Student: What surface does this minibinder cover on its target, the peptidase S39 domain of the genome-linked protein precursor from Poinsettia latent virus?

The target is: VEGYKPFIIPQKSPKKSVIELSFSNGSHLGYATCVRLWDGSICLMTAKHCLVKEALLKGRVAGHSLPVKNFDLFLTCDEIDFSLLRGPKQWEAYLGVKGADLITSNRIGRSPVTFYNLSKDGEWLANSAQITGRHGKLCSVLSNTSPGDSGTPYYSGKNVVGIHKGTSELENYNLMIPIPNIPGLTSPDFKFE

The starting binder is: MIKEFKVDLDFEKEKKKPVSFSIISEKIEEAFKNDSSKNGEIYLYIRVNGKTYVYKFIRKEKPYYSFIPLEEI

Predicted complex (target, then binder):
């Protein structure tokens, strides 16, 4: 939410699972995450509304990018704007990114979390936020985000607990897409507690 | 077309291999192998840690899935 002032100034971070999405002309679109599923497979995760025809994944290796069209959508939930895609062979190595583990957010109602975005100078920043509760099938978050932060992951420690969706139209809080409770995405032991 | 089937993930854990969405995907595709319809609804009864949970999936024309949450996430 614009106008929310966090207590903590954003800090530089080497976190290597977050990926900038851009339009083909190079302008910023949003973010996606390189994620590791429970079986070890590497996938691309983002908000479904970030999957536009001309989107490019910008690598951490200079000059390396991949079109989103080279990825295959295999799991979605339109009601919460969730998407998972499979990429070409070793796409994560080509982009210089590493997979993050996932957990469900079944008990994160007032949990501190971190999200990541790019500064104007192109530096990756870690930003503090707090999950404050549930809002239907989504979660509410207090975070100092802008429209360009769509698709960025929210972390609890090393684990991704959700995806930034955007701002509630009626209230000044943000919405997070929680990781769906589907077997095979996260450890079964975390899923049902 | 509405299909129902059961997946026992406690049994898969006993095989000492990671639980994979591919196990679920394989069962869904087998249930639709002779079905040329565009989309199908799938009710999946999944046993995990001794409890049974119900998930609803929608199989799309390309082998990917959209799910409908039946309870709060």
């Amino acid at each position: 939410v614009e106008g929310y002032k966090p207590f903590i100034i954003p800090q530089k971070s080497p976190k290597k699972s977050v990926i900038e999405l851009s339009f083909s002309n190079g302008s910023h679109l949003g973010y996606a995450t390189c994620v590791r599923l429970w079986d070890g497979s590497i996938c691309l995760m983002t908000a479904k509304h970030c999957l536009v025809k001309e989107a490019l994944l910008k690598g951490r290796v200079a000059g390396h990018s991949l079109p989103v069209k080279n990825f295959d959508l295999f799991l979605t939930c339109d009601e919460i704007d969730f998407s998972l895609l499979r990429g070409p062979k070793q796409w994560e190595a080509y982009l210089g990114v590493k997979g993050a583990d996932l957990i469900t957010s079944n008990r994160i109602g007032r949990s501190p979390v971190t999200f990541y975005n790019l500064s104007k100078d192109g530096e990756w920043l870690a930003n503090s936020a707090q999950i404050t509760g549930r809002h239907g099938k989504l979660c509410s978050v207090l975070s100092n985000t802008s429209p360009g932060d769509s698709g960025t992951p929210y972390y609890s420690g090393k684990n991704v607990v959700g995806i930034h969706k955007g701002t509630s139209e009626l209230e000044n809080y943000n919405l997070m897409i929680p990781i769906p409770n589907i077997p095979g995405l996260t450890s079964p032991d975390f899923k049902f507690e | 077309m509405i299909k129902e089937f059961k997946v026992d993930l406690d049994f898969e854990k006993e095989k000492k291999k990671p639980v994979s969405f591919s196990i679920i995907s394989e069962k869904i595709e087998e249930a639709f192998k002779n079905d040329s319809s565009k989309n199908g609804e799938i009710y999946l009864y999944i046993r995990v840690n001794g409890k049974t949970y119900v998930y609803k999936f929608i199989r799309k024309e390309k082998p990917y899935y959209s799910f409908i949450p039946l309870e709060e996430i």

Tutor: It covers an exposed strand, target Leu73 to Cys77, a largely nonpolar loop around target Ile182 and Pro183, and a rim at target Asp39. The binder's fourth strand pairs with the target strand through backbone hydrogen bonds. All structures and binding effects here are computed predictions, not experimental measurements.

Student: What do the binder mutations Ser20Thr and Tyr64Ser do?

Tutor: Ser20, in a loop, hydrogen-bonds to target Asp39, while Tyr64, on the fourth strand, rests against target Leu73 and Phe74. Predicted binding is essentially unchanged. Thr20 loses its bond, but Ser64 gains one to the backbone of target Leu73, so the effects may cancel. The starting design remains the current lead.

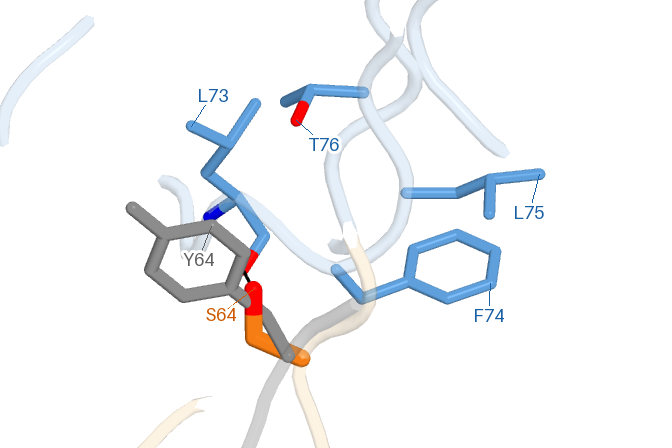
Tyr64Ser beside target Leu73 and Phe74, with the old side chain gray, the new one orange and target residues blue. The close-ups each come from a single predicted structure, whose polar contacts are dashed; the discussion ignores those that don't recur across predictions.

Student: Suppose Tyr64Ser comes with Phe21Leu and Ile42Leu.

Tutor: Phe21, on the second helix, touches target Ile182; Ile42, on the second strand, has no stable contact. This step is probably disfavored by the calculation. The binder cannot be placed reliably, so contacts offer no explanation.

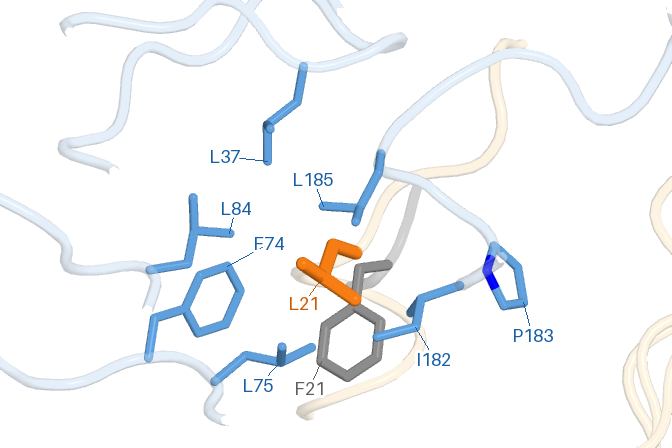
Phe21Leu near target Phe74, Leu75 and Ile182.

Student: And Phe21Leu with Tyr55Phe?

Tutor: Phe21 meets target Ile182, while Tyr55, on the third strand, touches target Pro183 and hydrogen-bonds to the backbone of target Asn181. The pair is predicted to bind worse. Its pose is uncertain, but shrinking one side chain and removing the other's hydroxyl may together loosen the hold on that loop.

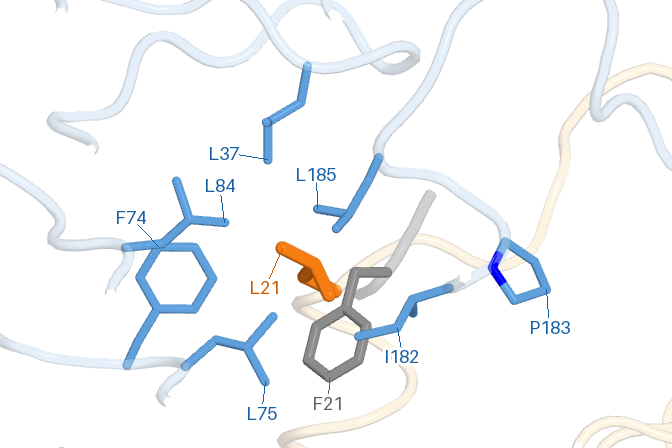
Phe21Leu with target Ile182, Pro183 and Leu185.

Student: What about Phe57Ser and Phe67Ser?

Tutor: Both rings, on the third and fourth strands, contact target Ile182, and Phe67 also covers target Thr76, Cys77 and Pro180. Predicted binding is reduced. No dependable pose emerges; serine is presumably too small and polar to cover this patch.

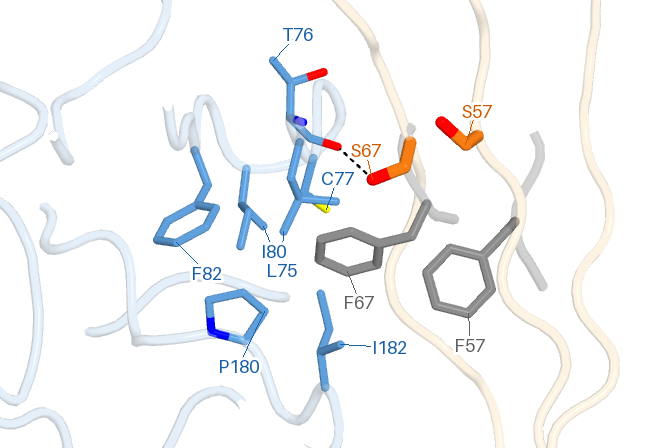
Phe57Ser and Phe67Ser by target Cys77, Pro180 and Ile182.

Student: How does Pro18Tyr fare with Phe21Leu?

Tutor: Pro18, in a loop, lies against target Asp39, and Phe21 against target Ile182. The calculation has no real preference, so the current lead stays. The new contacts are uncertain, but Leu21 evidently does not always bring a penalty.

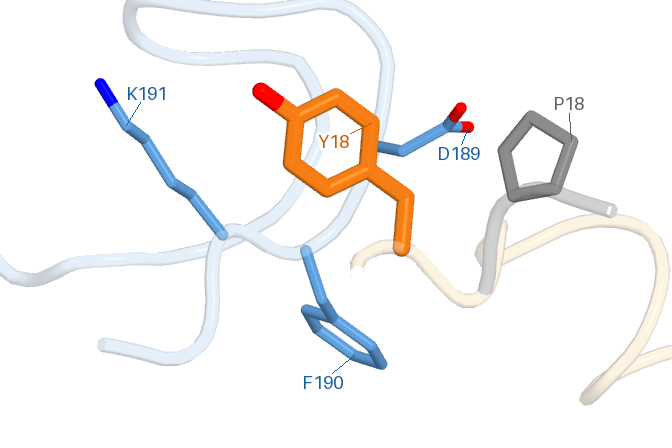
Pro18Tyr near target Asp189, Phe190 and Lys191, with the old binder overlaid on the new pose.

Student: What happens with Phe21Tyr, Tyr53Leu and Tyr64Val?

Tutor: Phe21 and Tyr64 touch the target's loop and strand respectively, while Tyr53, on the third strand, has no lasting contact. Predicted binding is about the same, and none is kept. The binder shifts: Tyr21 reaches target Phe74, Leu75 and Ile182, Leu53 meets target Asn181, and Val64 retains target Leu73. A lost backbone bond between binder Tyr65 and target Phe74 may offset the gains.

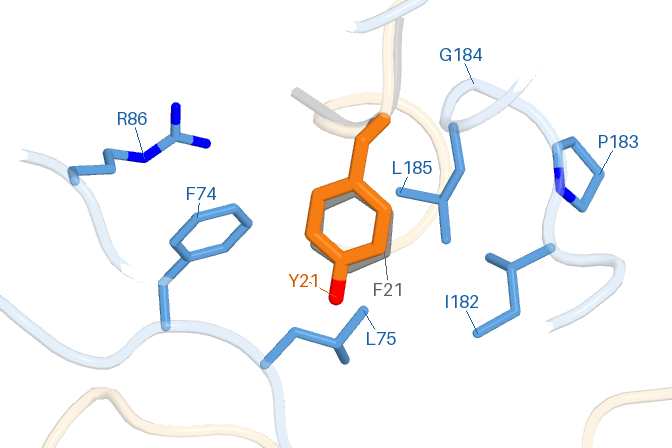
Phe21Tyr among target Phe74, Leu75 and Ile182.

Student: And Val19Ile, Tyr64Phe and Tyr65Phe?

Tutor: Loop residue Val19 grazes the target around Trp38 and Pro183. Tyr64 lies on the target strand, and Tyr65 pairs with its backbone at Phe74 and Thr76. The calculation disfavors this step. Phenylalanine can make the same backbone bonds, and without a trustworthy pose the cause stays open.

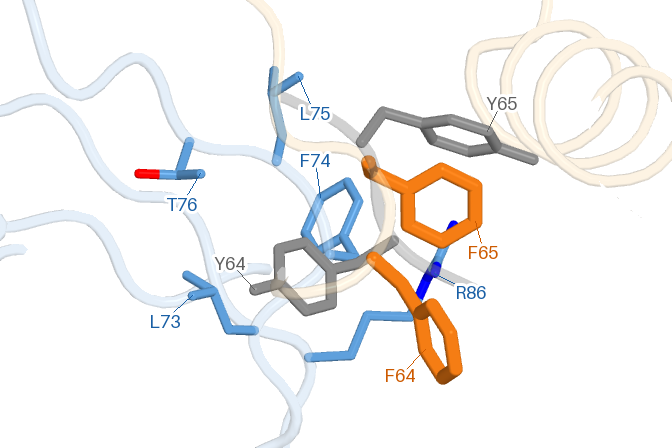
Tyr64Phe and Tyr65Phe along target Leu73 to Thr76.

Student: What comes of Val48Asp with Pro63Asn?

Tutor: Val48, on the second strand, just brushes target Pro188, and loop residue Pro63 has no regular partner. This design is predicted to bind far better and becomes the current lead. The pose shifts, Asp48 hydrogen-bonds to target Asn181, and Asn63 skims target Phe74. A carboxylate suits an amide neighbor, though removing proline may also relax the approach to the pairing strand. Neither mutation can take sole credit.

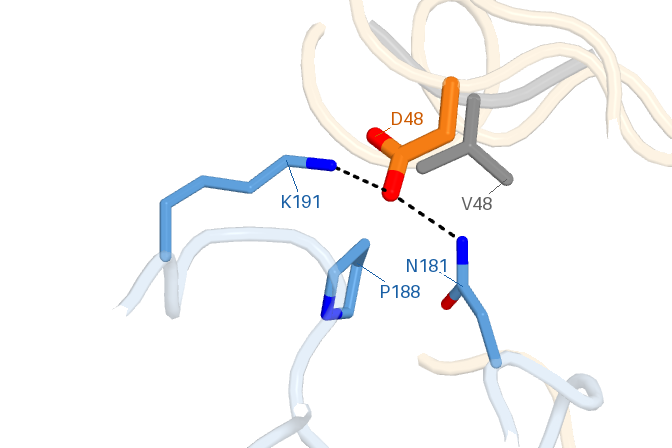
Val48Asp near target Asn181, Pro188 and Lys191, with the old binder overlaid on the new pose.

Student: From there, what do Ser20His, Asp48Trp and Tyr64His do?

Tutor: Ser20 and Asp48 bond to target Asp39 and Asn181 respectively, and Tyr64 now touches target Leu73, Phe74 and Thr76. Predicted binding is reduced. Trp48 spreads over the target loop and bonds to its backbone, but His20 lacks the serine's hydrogen bond, and binder Phe57 and Pro69 lose target Ile182 and Cys77. The added bulk may disturb packing elsewhere.

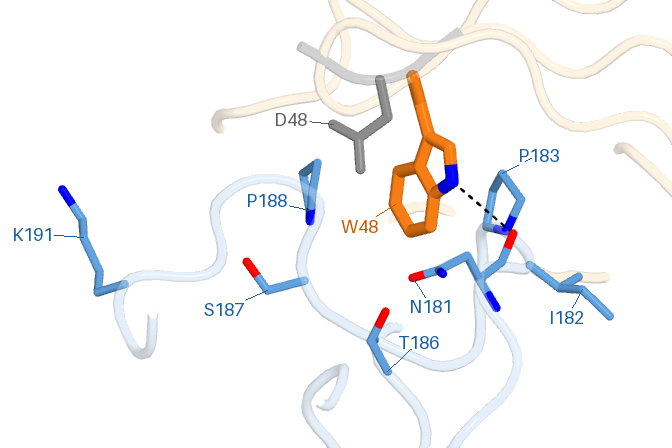
Asp48Trp against target Asn181, Pro183 and Pro188.

Student: How about Phe11Lys and Tyr64Thr?

Tutor: Phe11, on the first helix, has no consistent target contact, while Tyr64 lies along the target strand. Predicted binding is improved, and both join the current lead. Thr64 only grazes target Leu73 and Phe74, and binder Ser66 now meets target Thr76. Threonine's preference for strands could help, as could lysine's for solvent; contacts alone do not settle it.

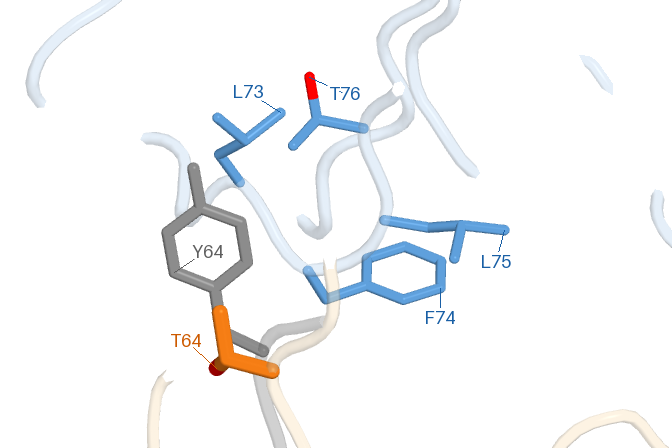
Tyr64Thr next to target Leu73, Phe74 and Thr76.

Student: What is the result of Pro18Tyr, Val19Ile and Phe21Ile?

Tutor: By now Pro18 touches target Trp38 and Asp39, Val19 target Pro183, and Phe21 target Phe74, Leu75 and Ile182. Predicted binding is probably reduced. Tyr18 reaches target Trp38, Pro188 and Asp189, and Ile21 settles among target Leu37, Phe74, Gly184 and Leu185. However, Ile19 makes only glancing contact and binder Ser20 loses its bond to target Asp39, which may outweigh those gains.

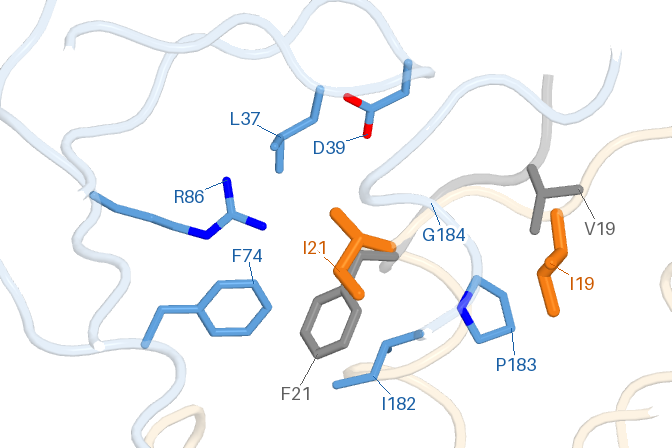
Phe21Ile and Val19Ile near target Leu37, Phe74 and Pro183.

Student: And Lys17Glu with Ser25Asn?

Tutor: Loop residue Lys17 brushes target Trp38, while Ser25, on the second helix, has no steady partner. The calculation probably disfavors the pair. The Glu17 backbone bonds to target Trp38 and Asn25 bonds to target Arg86, so the new contacts do not explain a decline.

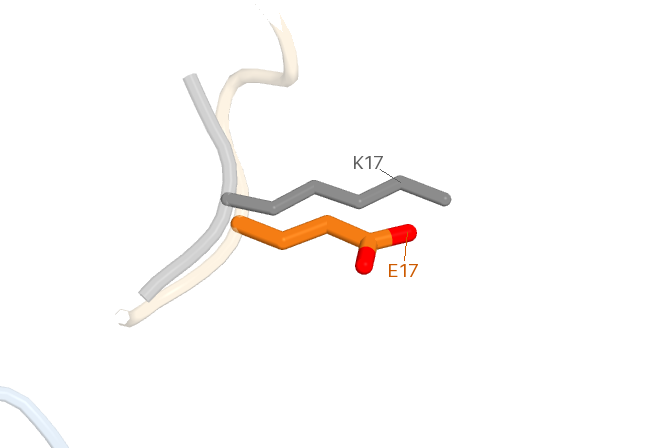
Lys17Glu, with no target residue close enough to draw.

Student: What about Lys3Pro, Pro18Tyr and Phe21Ile?

Tutor: Lys3 sits in a loop without stable target contact; Pro18 touches target Trp38 and Asp39, and Phe21 target Phe74, Leu75 and Ile182. This step is favored by the calculation and becomes the current lead. Tyr18 spans target Trp38 and Pro188, Ile21 fits among target Leu37, Phe74, Gly184 and Leu185, and binder Tyr55 gains a hydrogen bond to target Asn181. The ring and branched chain plausibly suit these nonpolar neighbors. Since both also appear in the earlier combination with Val19Ile, the difference could come from keeping Val19, adding Pro3, or both.

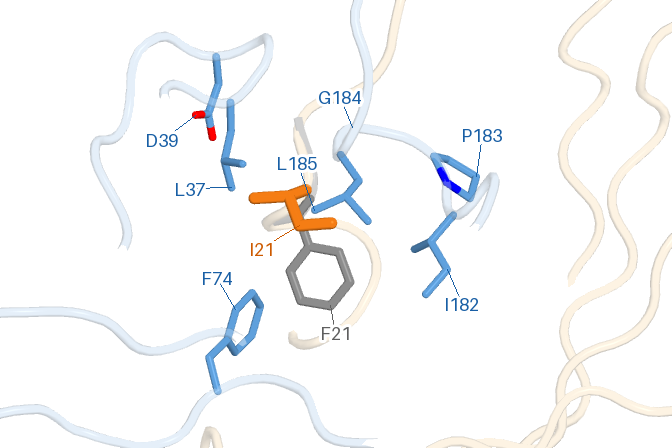
Phe21Ile among target Leu37, Phe74, Gly184 and Leu185.

Student: What do Ser37Asn and Tyr55Phe change?

Tutor: Binder Ser37 is a loop residue with no lasting contact. Tyr55 touches target Pro180 and Ile182 and bonds to target Asn181. Predicted binding is roughly level, so neither is kept. Phe55 lies against the same residues, suggesting that the ring matters more than the hydroxyl here, although new contacts from the binder's first helix may compensate.

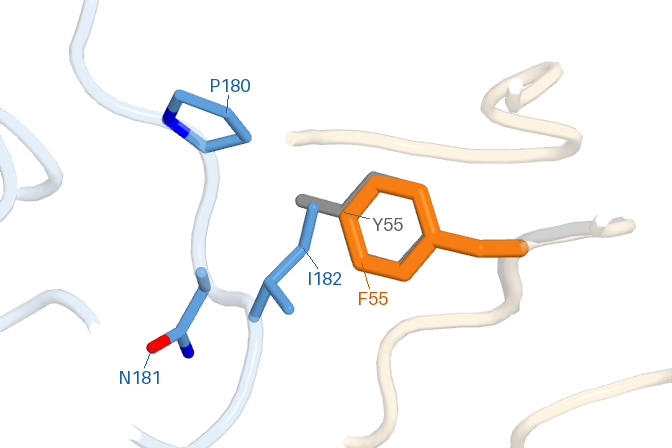
Tyr55Phe over target Pro180, Asn181 and Ile182.

Student: How do Lys17Glu and Ser25Asn behave on this current lead?

Tutor: Here Lys17 has no stable contact, and Ser25 skims target Phe74. The design is predicted to bind far worse. Asn25 touches target Phe74 and again bonds to target Arg86, but binder Val19, Ser20 and Ile21 lose interactions with target Pro183, Asp39 and Leu185 respectively. The pair may pull that whole segment out of position.

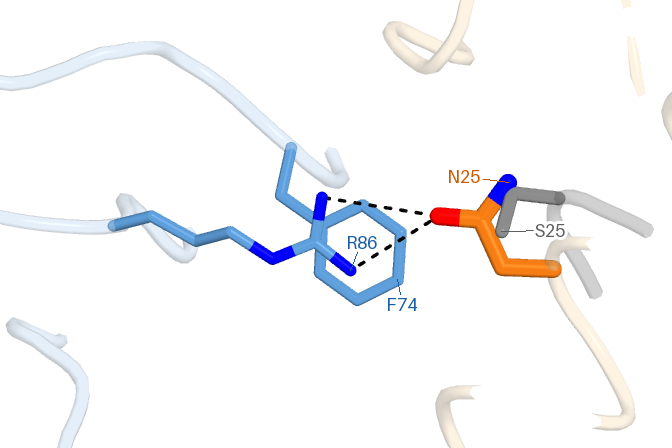
Ser25Asn beside target Phe74 and Arg86.

Student: And Val7Tyr, Thr64Phe and Phe67Asn?

Tutor: Val7, on the first strand, touches target Pro183, and Thr64 now bonds to the backbone of target Leu73. Phe67 covers target Thr76, Cys77, Phe82, Pro180 and Ile182. Predicted binding is greatly reduced, with no reliable placement. Losing the Phe67 ring is a plausible cause, echoing Phe67Ser, but neither step isolates it.

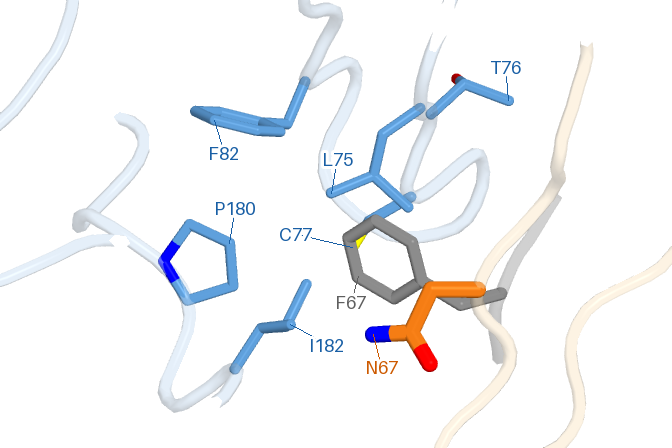
Phe67Asn facing target Cys77, Phe82, Pro180 and Ile182.

Student: What follows from Tyr18Leu and Asp48Phe?

Tutor: Tyr18 spans target Trp38 and Pro188, and Asp48 bonds to target Asn181. The calculation strongly disfavors this step. Leu18 keeps only target Trp38. Phe48 lands on target Pro183 and Pro188, while binder Val7, Val19 and Leu44 all lose Pro183. As with tryptophan, a large ring here may displace other packing.

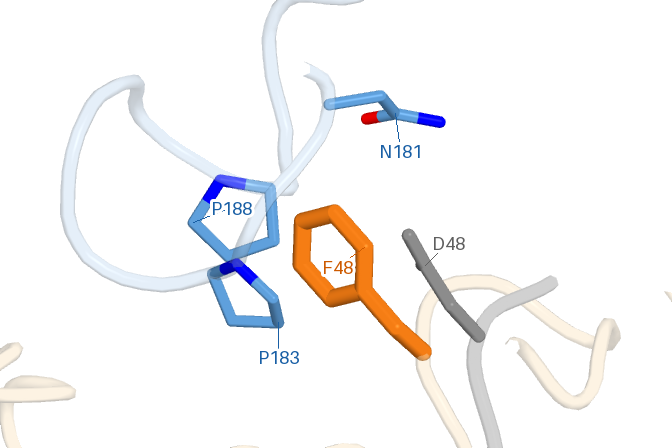
Asp48Phe near target Asn181, Pro183 and Pro188, with the old binder overlaid on the new pose.

Student: What about Tyr18Phe with Tyr53Thr?

Tutor: Tyr18 lies on target Trp38 and Pro188, and Tyr53 now touches target Asn181. Predicted binding is about unchanged, and the current lead stands. Phe18 contacts target Trp38 and Asp39, while Thr53 hardly reaches target Asn181. Binder Asp48 and Tyr55 also lose hydrogen bonding to that asparagine's side chain, so those bonds appear dispensable in this setting.

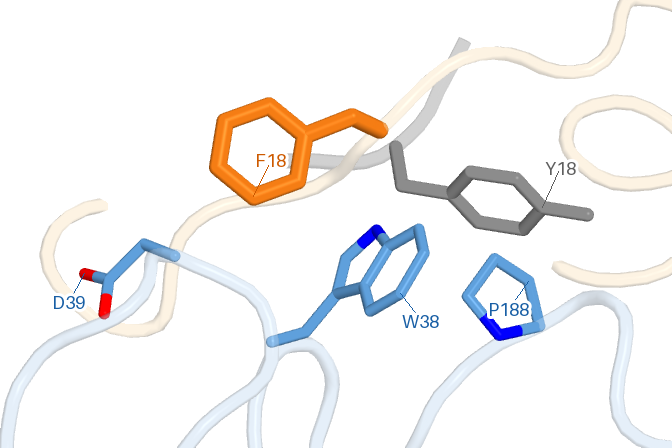
Tyr18Phe by target Trp38, Asp39 and Pro188.

Student: Which design comes out best overall?

Tutor: The one carrying Lys3Pro, Phe11Lys, Pro18Tyr, Phe21Ile, Val48Asp, Pro63Asn and Tyr64Thr. It is predicted to bind far better than the start, with a confidently modelled interface.

Its sequence is: MIPEFKVDLDKEKEKKKYVSISIISEKIEEAFKNDSSKNGEIYLYIRDNGKTYVYKFIRKEKNTYSFIPLEEI

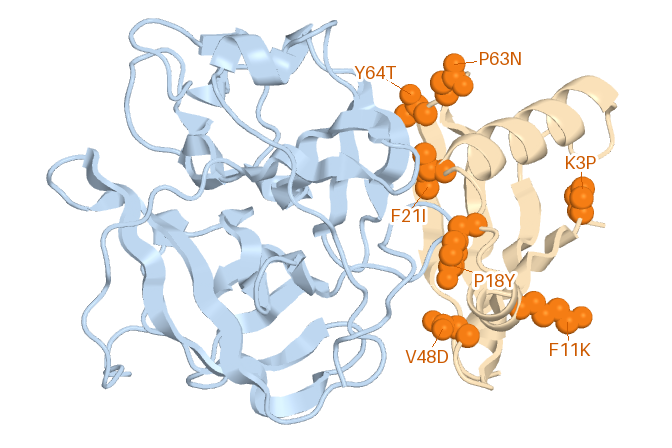
The final complex, with the target pale blue, the binder pale orange and side chains that differ from the start as orange spheres.

Student: So what does this target want from a binder?

Tutor: The predictions favor strand pairing backed by nonpolar packing. Binder Tyr65 and Phe67 pair with the target backbone at Phe74 and Thr76, and rings at binder positions 55, 57 and 67 surround target Ile182. Aliphatic binder residues, including Val7, Val19 and Leu44, enclose target Pro183.

Around that core, they favor a binder with an aromatic ring at 18 against target Trp38, serine at 20 facing target Asp39, and isoleucine at 21. They also favor a short, polar aspartate at 48 near target Asn181, and threonine at 64, where no ring seems necessary.

They disfavor combinations that put small polar residues at binder positions 57 or 67, bulky rings at 48, or Glu17 together with Asn25. Because the mutations come in groups, each single-position preference is an inference. Across the steps, the predictions tend to disfavor new contacts that cost the binder its existing packing on the target's nonpolar loop.